Client: What surface does this antibody Fv cover on its target, a peroxiredoxin from Thiotrichaceae?

The target sequence: MTTHTSKNDDNPPKKRRWLRWLLEALVILAIIFGVRTWQQRGMLEGEAPDFERTVLSGEVIHLDDYRGKPVLLHFWASWCPMCELEQSSITGIANDWKVITIAFQSGGTEEVQRYMERKGITEWVTVVDEDGSLANQYGIKGVPTSYVLDEEGMIRFREVGLTSGWGLRLRLWMADWLV

The starting Fv: VH: DVQLQESGPSLVKPSQTLSLTCSVTGDSVNSGRWSWIRKFPGNRLEYMGYVISSGQTAYNPSLKSRISITRDTSKNQYYLDLNSVTTEDTATYYCANDSYGYWGQGTLVTVSA VL: DIVLTQSPATLSVTPGNSVSLSCRASQSVLLLLHWYQQKSHESPRLLIKYATTLESGIPSRFRGRGRGTRFRLSINSVETEDFGMYFCQQLLDDTSTFGGGTKLEIK

In silico complex, binder last:
């Protein structure tokens, strides 16, 4: 009576299991890419339109003066719950990177300043876009929305909706490194 | 701080329009998200809709054919109009600021013949 | 519509004990969920914003947890002033919705 020791080999071959995991990863990445592409449709590409605006501190800024380093343009509103969730992340990023925030249709200077005081974000460099004309120039469909500009003022990344602080930092680092 | 005060009739007849005013002090209706919420007998809350800084509105789909929310920035007020009311619209009506979670004191509106 | 289901409907507790209230969403609302307390004859009072952030002036015995579809409000060492209704609210949709509420009452 001969006994055969069966190898415990019910799993797919190592090569096929590795390929299956790779295919699953690729499918997930394709879905992520498809969702991002759909969300970003109609957003601005190429060179960021210049603007000259008075920020809440009273200083006049030109976007073109920010060339030489990556810039985060962050569009938000006082009526936007998702925008409030991002406030601490944006504040943290502003400590390490150049950030210009745009208060989209949130009232005039006094109203925006009052909101920022109540939320503890007065350190932000903020442009008031009461009528939404700047947002329209940038093809903004909703808030929160972010553009990551490279050292040449070119739009490298466009993010619609809630975005993690780590994700934005990575994009800024990539814009700094990958000219 | 921000204070909200509802005003308007406490009794409305069926088929009429319920009209309420929210008077705001300590902030401007030209910024933020300003809503109407009602509480039915039995403690059920219903979000009715809002108006934002641009004047844009959003309404609960169940009310969309009957509701209008407007604002007057010069008076710092915003308004609720609910058309064609029935006894099922009897509730305590609140105005609220969604950005800070402030609510008015509420006003009971009874719809009865 | 995003449906918020609160449980239990009624929770009886002796002061000094701790409780936990549940709010479940029919789909993910991320962190866009608020908790309110409403005592008799008063307006709702915001306790927790964005699932976990304690509102200014709210006692630290209140704690919010959760994300996505499952949320909890905890009250450590319930005080007599804590009895009343508790509501959750989601802010993901343009017009938000409320849960049916949990009544916290003395045992």
């Amino acid at each position: 009576m001969t006994t055969h020791t069966s190898k415990n080999d019910d799993n797919p071959p190592k090569k096929r299991r590795w390929l299956r995991w790779l295919l699953e990863a690729l499918v997930i990445l394709a879905i992520i890419f498809g969702v991002r592409t759909w969300q970003q449709r109609g957003m601005l590409e190429g060179e960021a339109p210049d603007f000259e605006r008075t920020v809440l501190s009273g200083e006049v800024i030109h976007l073109d003066d920010y060339r030489g380093k990556p810039v985060l343009l962050h569009f938000w509103a006082s009526w936007c719950p998702m925008c409030e969730l991002e406030q601490s992340s944006i504040t943290g990023i502003a400590n390490d990177w150049k950030v210009i925030t745009i208060a989209f249709q949130s009232g005039g200077t006094e109203e925006v300043q009052r909101y920022m005081e109540r939320k503890g974000i007065t350190e932000w460099v903020t442009v008031v876009d009461e009528d939404g004309s700047l947002a329209n120039q940038y093809g903004i469909k909703g808030v929160p929305t972010s553009y990551v500009l490279d050292e040449e003022g070119m739009i490298r990344f466009r993010e619609v909706g809630l975005t993690s602080g780590w994700g934005l930092r990575l994009r800024l680092w990539m814009a700094d490194w990958l000219v | 701080d921000v204070q909200l005060q509802e005003s308007g009739p406490s009794l409305v007849k069926p088929s009429q329009t319920l009209s309420l005013t929210c008077s705001v002090t300590g902030d401007s209706v030209n910024s933020g998200r300003w809503s109407w919420i009602r509480k039915f007998p039995g403690n059920r809350l219903e979000y009715m809709g809002y108006v934002i800084s641009s004047g844009q509105t959003a309404y609960n789909p169940s009310l969309k054919s009957r509701i209008s929310i407007t604002r007057d920035t010069s008076k710092n007020q915003y308004y609720l109009d609910l058309n064609s009311v029935t006894t099922e619209d009897t509730a305590t009506y609140y105005c609220a600021n969604d950005s800070y979670g402030y609510w008015g004191q509420g006003t009971l509106v009874t719809v009865s013949a | 519509d995003i449906v918020l289901t609160q449980s239990p409907a009624t929770l009886s507790v002796t002061p000094g004990n701790s409780v936990s209230l549940s709010c479940r969403a029919s789909q993910s609302v991320l962190l866009l969920l608020h908790w309110y307390q409403q005592k008799s004859h008063e307006s709702p009072r915001l306790l927790i914003k964005y699932a976990t952030t304690l509102e200014s002036g709210i006692p630290s015995r209140f704690r919010g947890r959760g994300r996505g579809t499952r949320f909890r409000l905890s009250i450590n060492s319930v005080e007599t002033e804590d009895f009343g209704m508790y509501f959750c609210q989601q802010l993901l949709d343009d017009t938000s919705t409320f849960g049916g509420g949990t009544k916290l009452e003395i045992k």

Consultant: The heavy chain covers target loops around S78, W79 and Q105, plus a helix bearing E111, R114, Y115, R118 and K119. The light chain covers a largely hydrophobic patch of P81, M82 and L85, beside E84. All structures and binding effects here are computed predictions, not experimental results. Numbering is sequential along each chain; binder residues are marked heavy or light, and unmarked ones are the target's.

Client: The first trial combines heavy G32F in CDR-H1 with light L30P in CDR-L1. The glycine's backbone hydrogen-bonds to S78, and the leucine grazes M82 and L162. What happens?

Consultant: The pair is predicted to destabilize the complex severely. No reliable pose emerges, so contacts cannot explain it, though phenylalanine may crowd its loop or proline distort the other.

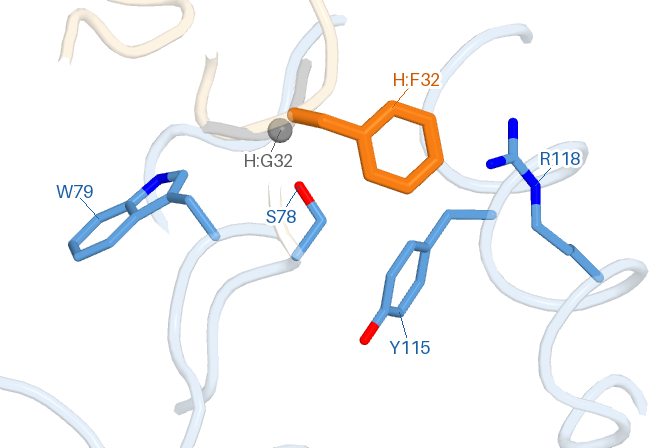
Heavy G32F near target S78, W79 and Y115, with the old residue gray, the new one orange and the target's residues blue. Each close-up shows one of several predicted models, with close polar atoms joined by dashes; a bond that most other predictions lack is treated as absent in the text.

Client: What about heavy G32S, at that same S78 contact, with light Y50R in CDR-L2? The tyrosine lies against P81, E84 and L85, hydrogen-bonding to E84 and the P81 backbone.

Consultant: Predicted affinity is essentially unchanged, so the starting design remains the template, the best so far. Serine keeps the S78 bond. Arginine forms a salt bridge with E84 but leaves P81 and approaches the positive K119, so gains and losses may cancel.

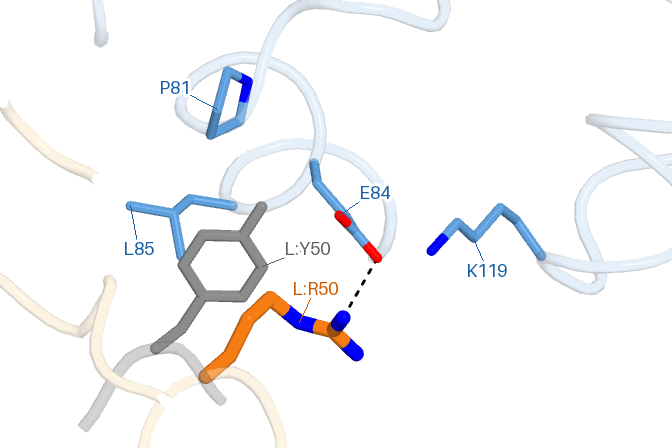
Light Y50R with target P81, E84, L85 and K119.

Client: Next come heavy I52L in CDR-H2 and heavy S99I in CDR-H3. The isoleucine rests on W79, while the serine hydrogen-bonds with S78 and K119.

Consultant: This trial is expected to reduce affinity. Leucine still meets W79, and the new isoleucine touches W79 and P81, but the serine's bonds vanish and contacts with R118 and S106 thin out. The added packing probably fails to compensate.

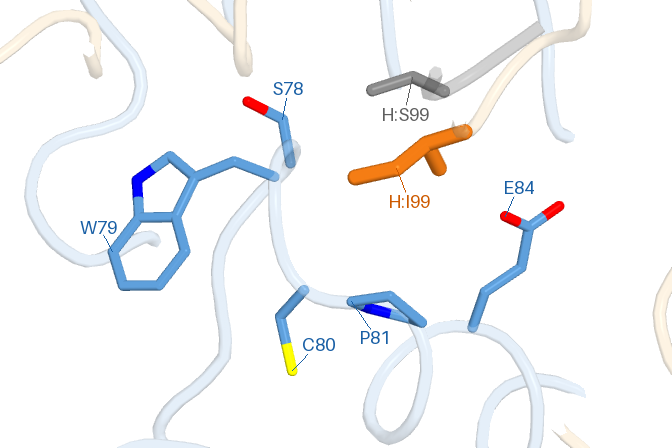
Heavy S99I with target S78, W79 and P81.

Client: And heavy N30T with heavy R33P, both in CDR-H1? The asparagine bonds to E130 and, backbone to backbone, to G107; the arginine leans on W79.

Consultant: They are expected to reduce affinity sharply. The variant has no trustworthy pose, so loop distortion by proline is only a guess.

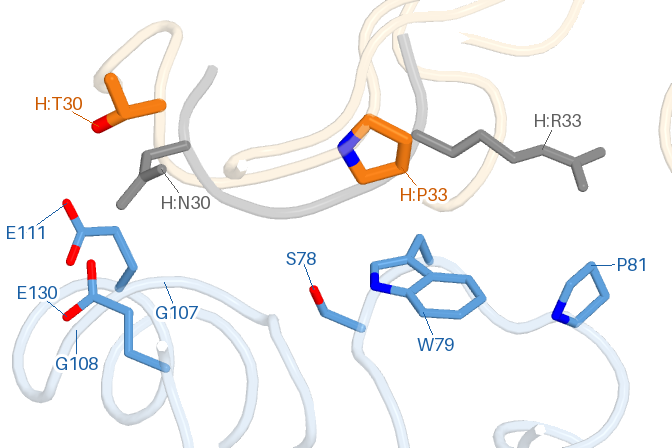
Heavy N30T and R33P, overlaid on the template's pose, near target W79, G107 and E130.

Client: How do heavy Y100D in CDR-H3 and light L92R in CDR-L3 fare? The tyrosine sits against Y115, R118 and K119, and the leucine only brushes M82.

Consultant: They are predicted to stabilize the complex, and both enter the template. Aspartate forms salt bridges with R118 and K119, which plausibly outweigh its closeness to the negative E84 and some hydrogen bonds lost elsewhere. The arginine finds no lasting partner, though its contribution is not isolated.

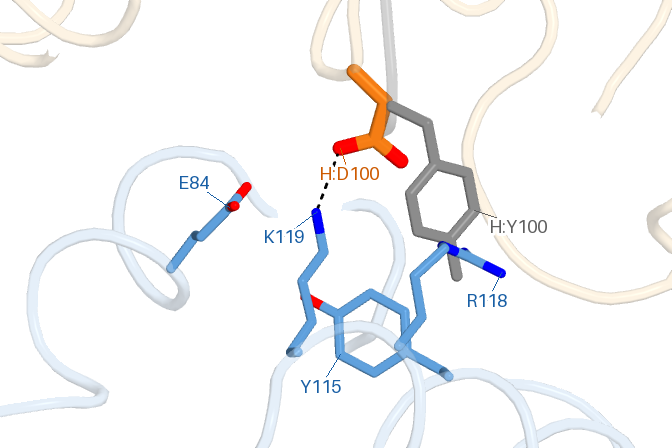
Heavy Y100D with target E84, Y115, R118 and K119.

Client: On that template, consider heavy S31G and heavy S99D. The first serine bonds to S78 and the S106 backbone and touches E111; the second now just skims P81.

Consultant: These mutations are predicted to destabilize the complex greatly. Both new residues make only glancing contacts. Losing the hydroxyl that ties CDR-H1 to the target loops is a likely cost, and another acid near E84 may add to it.

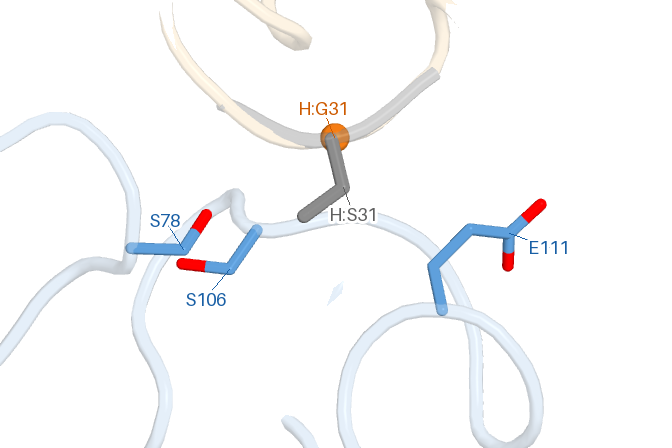
Heavy S31G with target S78, S106 and E111.

Client: Then heavy D100W replaces the aspartate bridging R118 and K119, and light L30I replaces the leucine grazing M82 and L162.

Consultant: That combination is expected to enhance affinity and becomes the template. Tryptophan lies against S78, Y115 and R118 and hydrogen-bonds to the S78 backbone, while isoleucine settles onto L162. The buried surface seems to outweigh the lost salt bridges, including one from light K49 to E84.

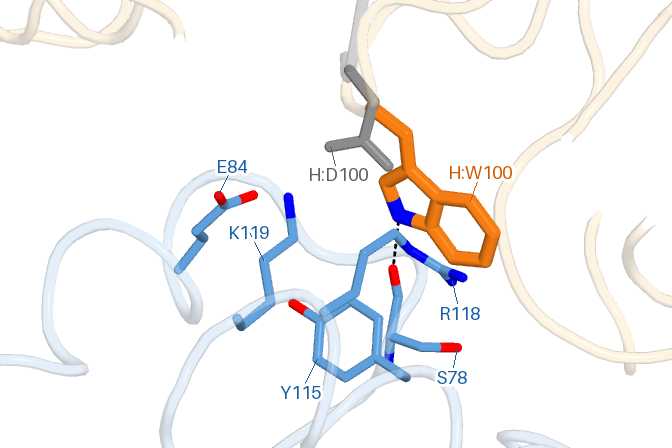
Heavy D100W with target S78, Y115, R118 and K119.

Client: What of light L31F and light Y50M? The CDR-L1 leucine touches L85, and the tyrosine covers P81, E84 and L85, with a hydrogen bond to E84.

Consultant: Together they are expected to reduce affinity. Both keep their packing partners, but methionine lacks the E84 bond. That may be the cost, although the bulkier phenylalanine could also matter.

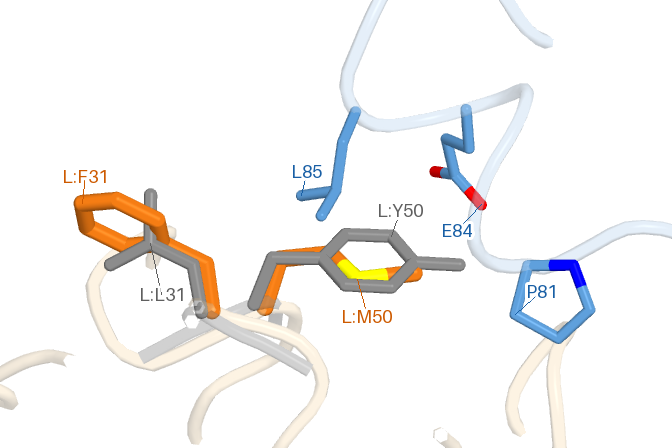
Light Y50M and L31F with target P81, E84 and L85.

Client: Another trial pairs heavy G32L with light L32I in CDR-L1. The glycine has its backbone bond to S78; the leucine spans P81, M82 and L85.

Consultant: The complex is predicted to be strongly destabilized. The new leucine reaches Y115 but loses the S78 bond, while hydrogen bonds from heavy S31 and heavy W100 shift or break, suggesting crowding. Isoleucine, branched closer to the backbone, retains only M82.

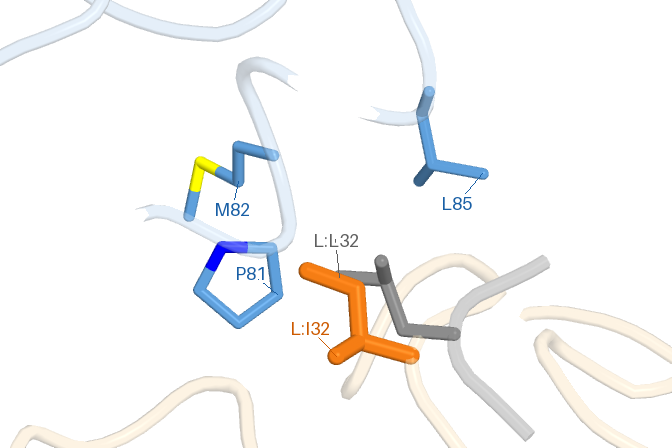
Light L32I with target P81, M82 and L85.

Client: In CDR-H2, what do heavy S53G and heavy S54P do? The first serine bonds to the Q105 backbone, and the second rests against Q105.

Consultant: The pair is predicted to stabilize the complex and is carried forward. Glycine has no persistent contact, proline stays against Q105, heavy Q56 gains a hydrogen bond to Q105, and heavy N30 now touches E111. Flexible glycine beside rigid proline may favor a turn that fits better.

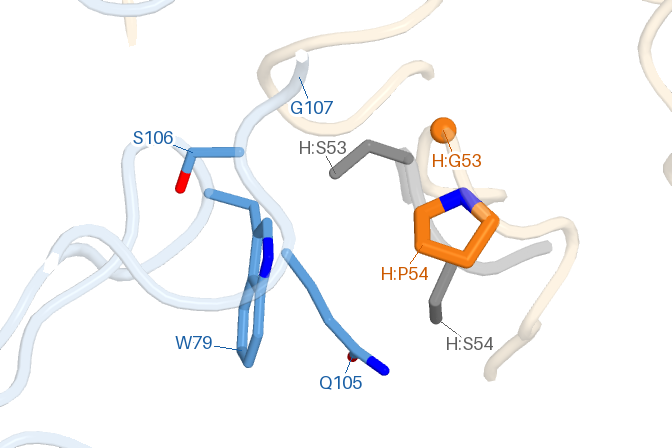
Heavy S53G and S54P with target W79, Q105 and S106.

Client: Now take heavy P54N, replacing that proline on Q105, with light L32F, replacing the leucine on P81, M82 and L85.

Consultant: This is expected to reduce affinity by a wide margin. Asparagine bonds to Q105, but heavy Q56 no longer does; phenylalanine keeps the leucine's partners and adds L162. The contacts don't explain so large a loss, though a looser turn or an oversized ring might.

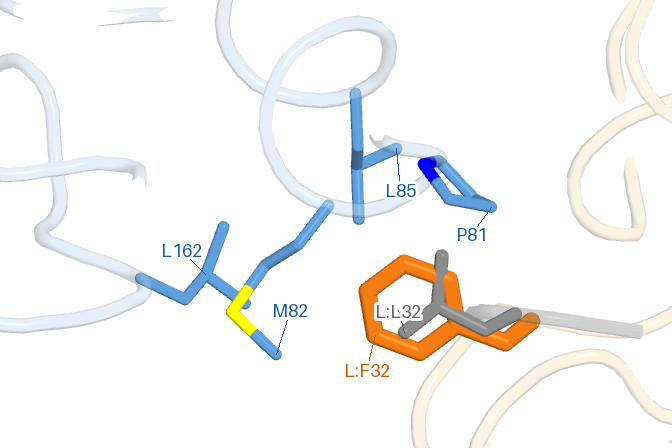
Light L32F with target P81, M82, L85 and L162.

Client: What about heavy D27N in CDR-H1 and light L91W in CDR-L3? The aspartate forms salt bridges with R114 and R118, and the leucine touches P81.

Consultant: They are predicted to destabilize the complex severely. Asparagine holds only R118, by a hydrogen bond and packing, and tryptophan stays on P81. Heavy N30 loses its bond to G107, and heavy W100 leaves S78. Removing the charge probably hurts, and the large ring may displace its neighbors.

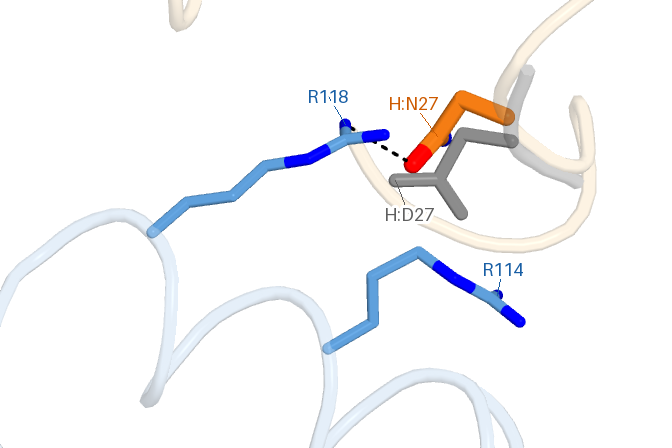
Heavy D27N with target R114 and R118.

Client: And heavy S28K with light L91I? The CDR-H1 serine sits against E111, the leucine again against P81.

Consultant: That trial is expected to reduce affinity. Lysine gains a salt bridge with E111, but isoleucine scarcely reaches P81, and the heavy chain's bonds to G107 and Q105 disappear. The new charge pairing apparently cannot cover those losses.

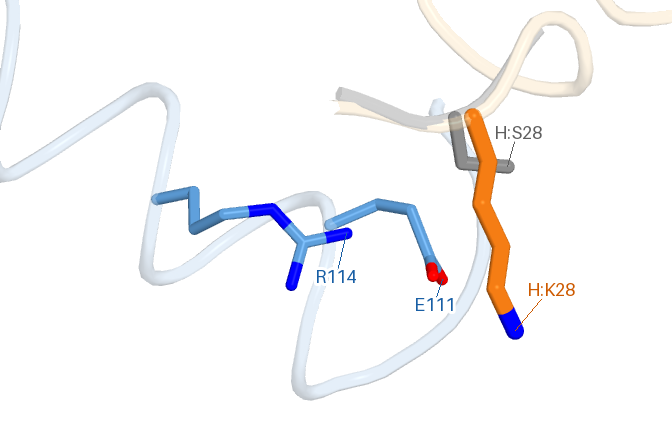
Heavy S28K with target E111 and R114.

Client: How about heavy I52V and heavy S99G? The isoleucine lies on W79, and the serine lightly brushes P81 and E84.

Consultant: These are predicted to destabilize the complex. Valine still meets W79 and glycine skims E84, so the contacts reveal little. Valine may bury less surface, or glycine may loosen CDR-H3.

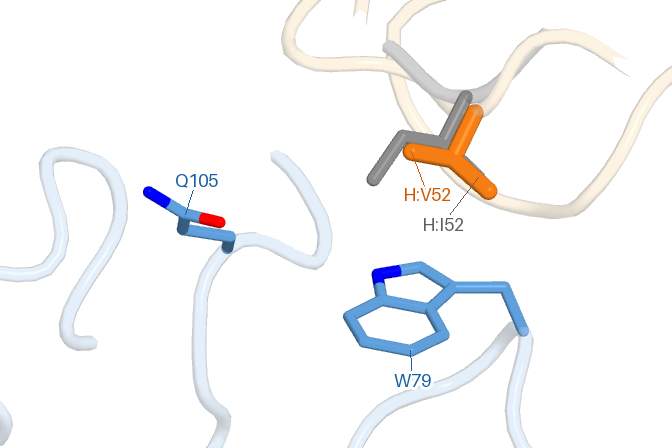
Heavy I52V with target W79 and Q105.

Client: Consider heavy Q56N and heavy W100L. The glutamine bonds to Q105; the tryptophan bonds to S78 and lies against it, Y115 and R118.

Consultant: The mutations are expected to reduce affinity. Asparagine loses Q105, and leucine merely grazes R118 and K119. Both seem too short to reach what the larger side chains hold.

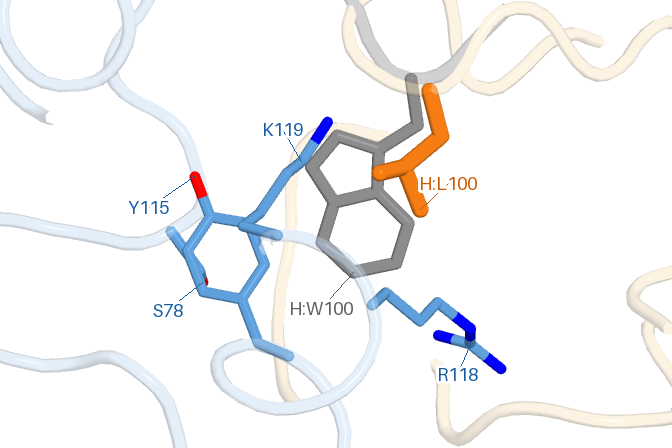
Heavy W100L with target S78, Y115, R118 and K119.

Client: What if heavy W100L comes with heavy G32H instead? Both old residues hydrogen-bond to S78.

Consultant: That pairing is expected to reduce affinity greatly. Histidine keeps the backbone bond and touches Y115, while leucine again makes little contact. Since this fares worse than the other heavy W100L variant, bulk at heavy 32 probably adds a penalty.

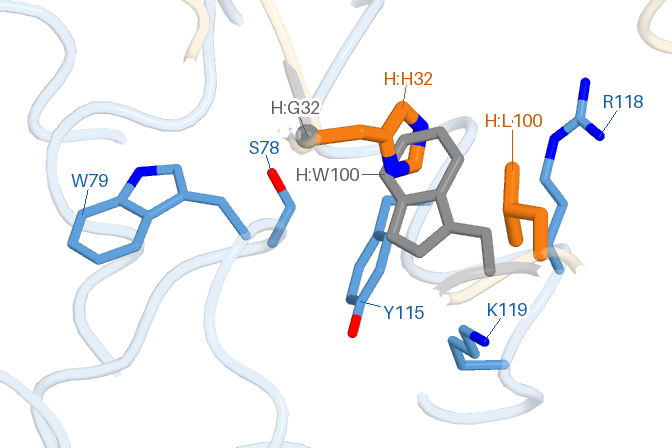
Heavy W100L and G32H with target S78, Y115 and R118.

Client: Which design comes out best overall?

Consultant: The one carrying heavy S53G, S54P and Y100W with light L30I and L92R. It is expected to enhance affinity greatly over the start.

Its sequence: VH: DVQLQESGPSLVKPSQTLSLTCSVTGDSVNSGRWSWIRKFPGNRLEYMGYVIGPGQTAYNPSLKSRISITRDTSKNQYYLDLNSVTTEDTATYYCANDSWGYWGQGTLVTVSA VL: DIVLTQSPATLSVTPGNSVSLSCRASQSVILLLHWYQQKSHESPRLLIKYATTLESGIPSRFRGRGRGTRFRLSINSVETEDFGMYFCQQLRDDTSTFGGGTKLEIK

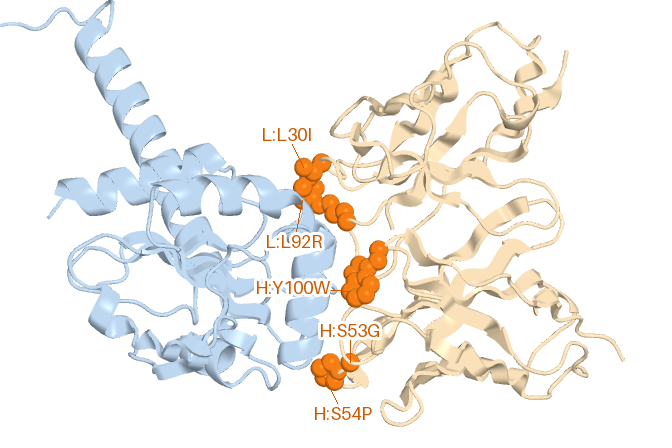
The final complex, with the target pale blue, the binder pale orange and side chains that differ from the start as orange spheres.

Client: So what does this target want from a binder?

Consultant: The mutations come in pairs, so preferences at single positions are inferences. On the heavy chain, the predictions favor an acid at heavy 27 facing R114 and R118, serine at heavy 31 bonding to S78 and S106, and tryptophan at heavy 100 among S78, Y115 and R118. They also favor isoleucine at heavy 52 on W79, and glycine then proline at heavy 53 and 54, with heavy Q56 reaching Q105.

On the light chain, they favor isoleucine at light 30 against L162, leucines at light 31, 32 and 91 over the patch of P81, M82 and L85, and tyrosine at light 50 bonding to E84, where arginine also seems tolerated.

They argue against large residues at heavy 32, proline at heavy 33 or light 30, replacing heavy S99, and aromatic or beta-branched side chains at light 32 and 91. A new contact is unlikely to pay if it disturbs the fit that CDR-H1 already has.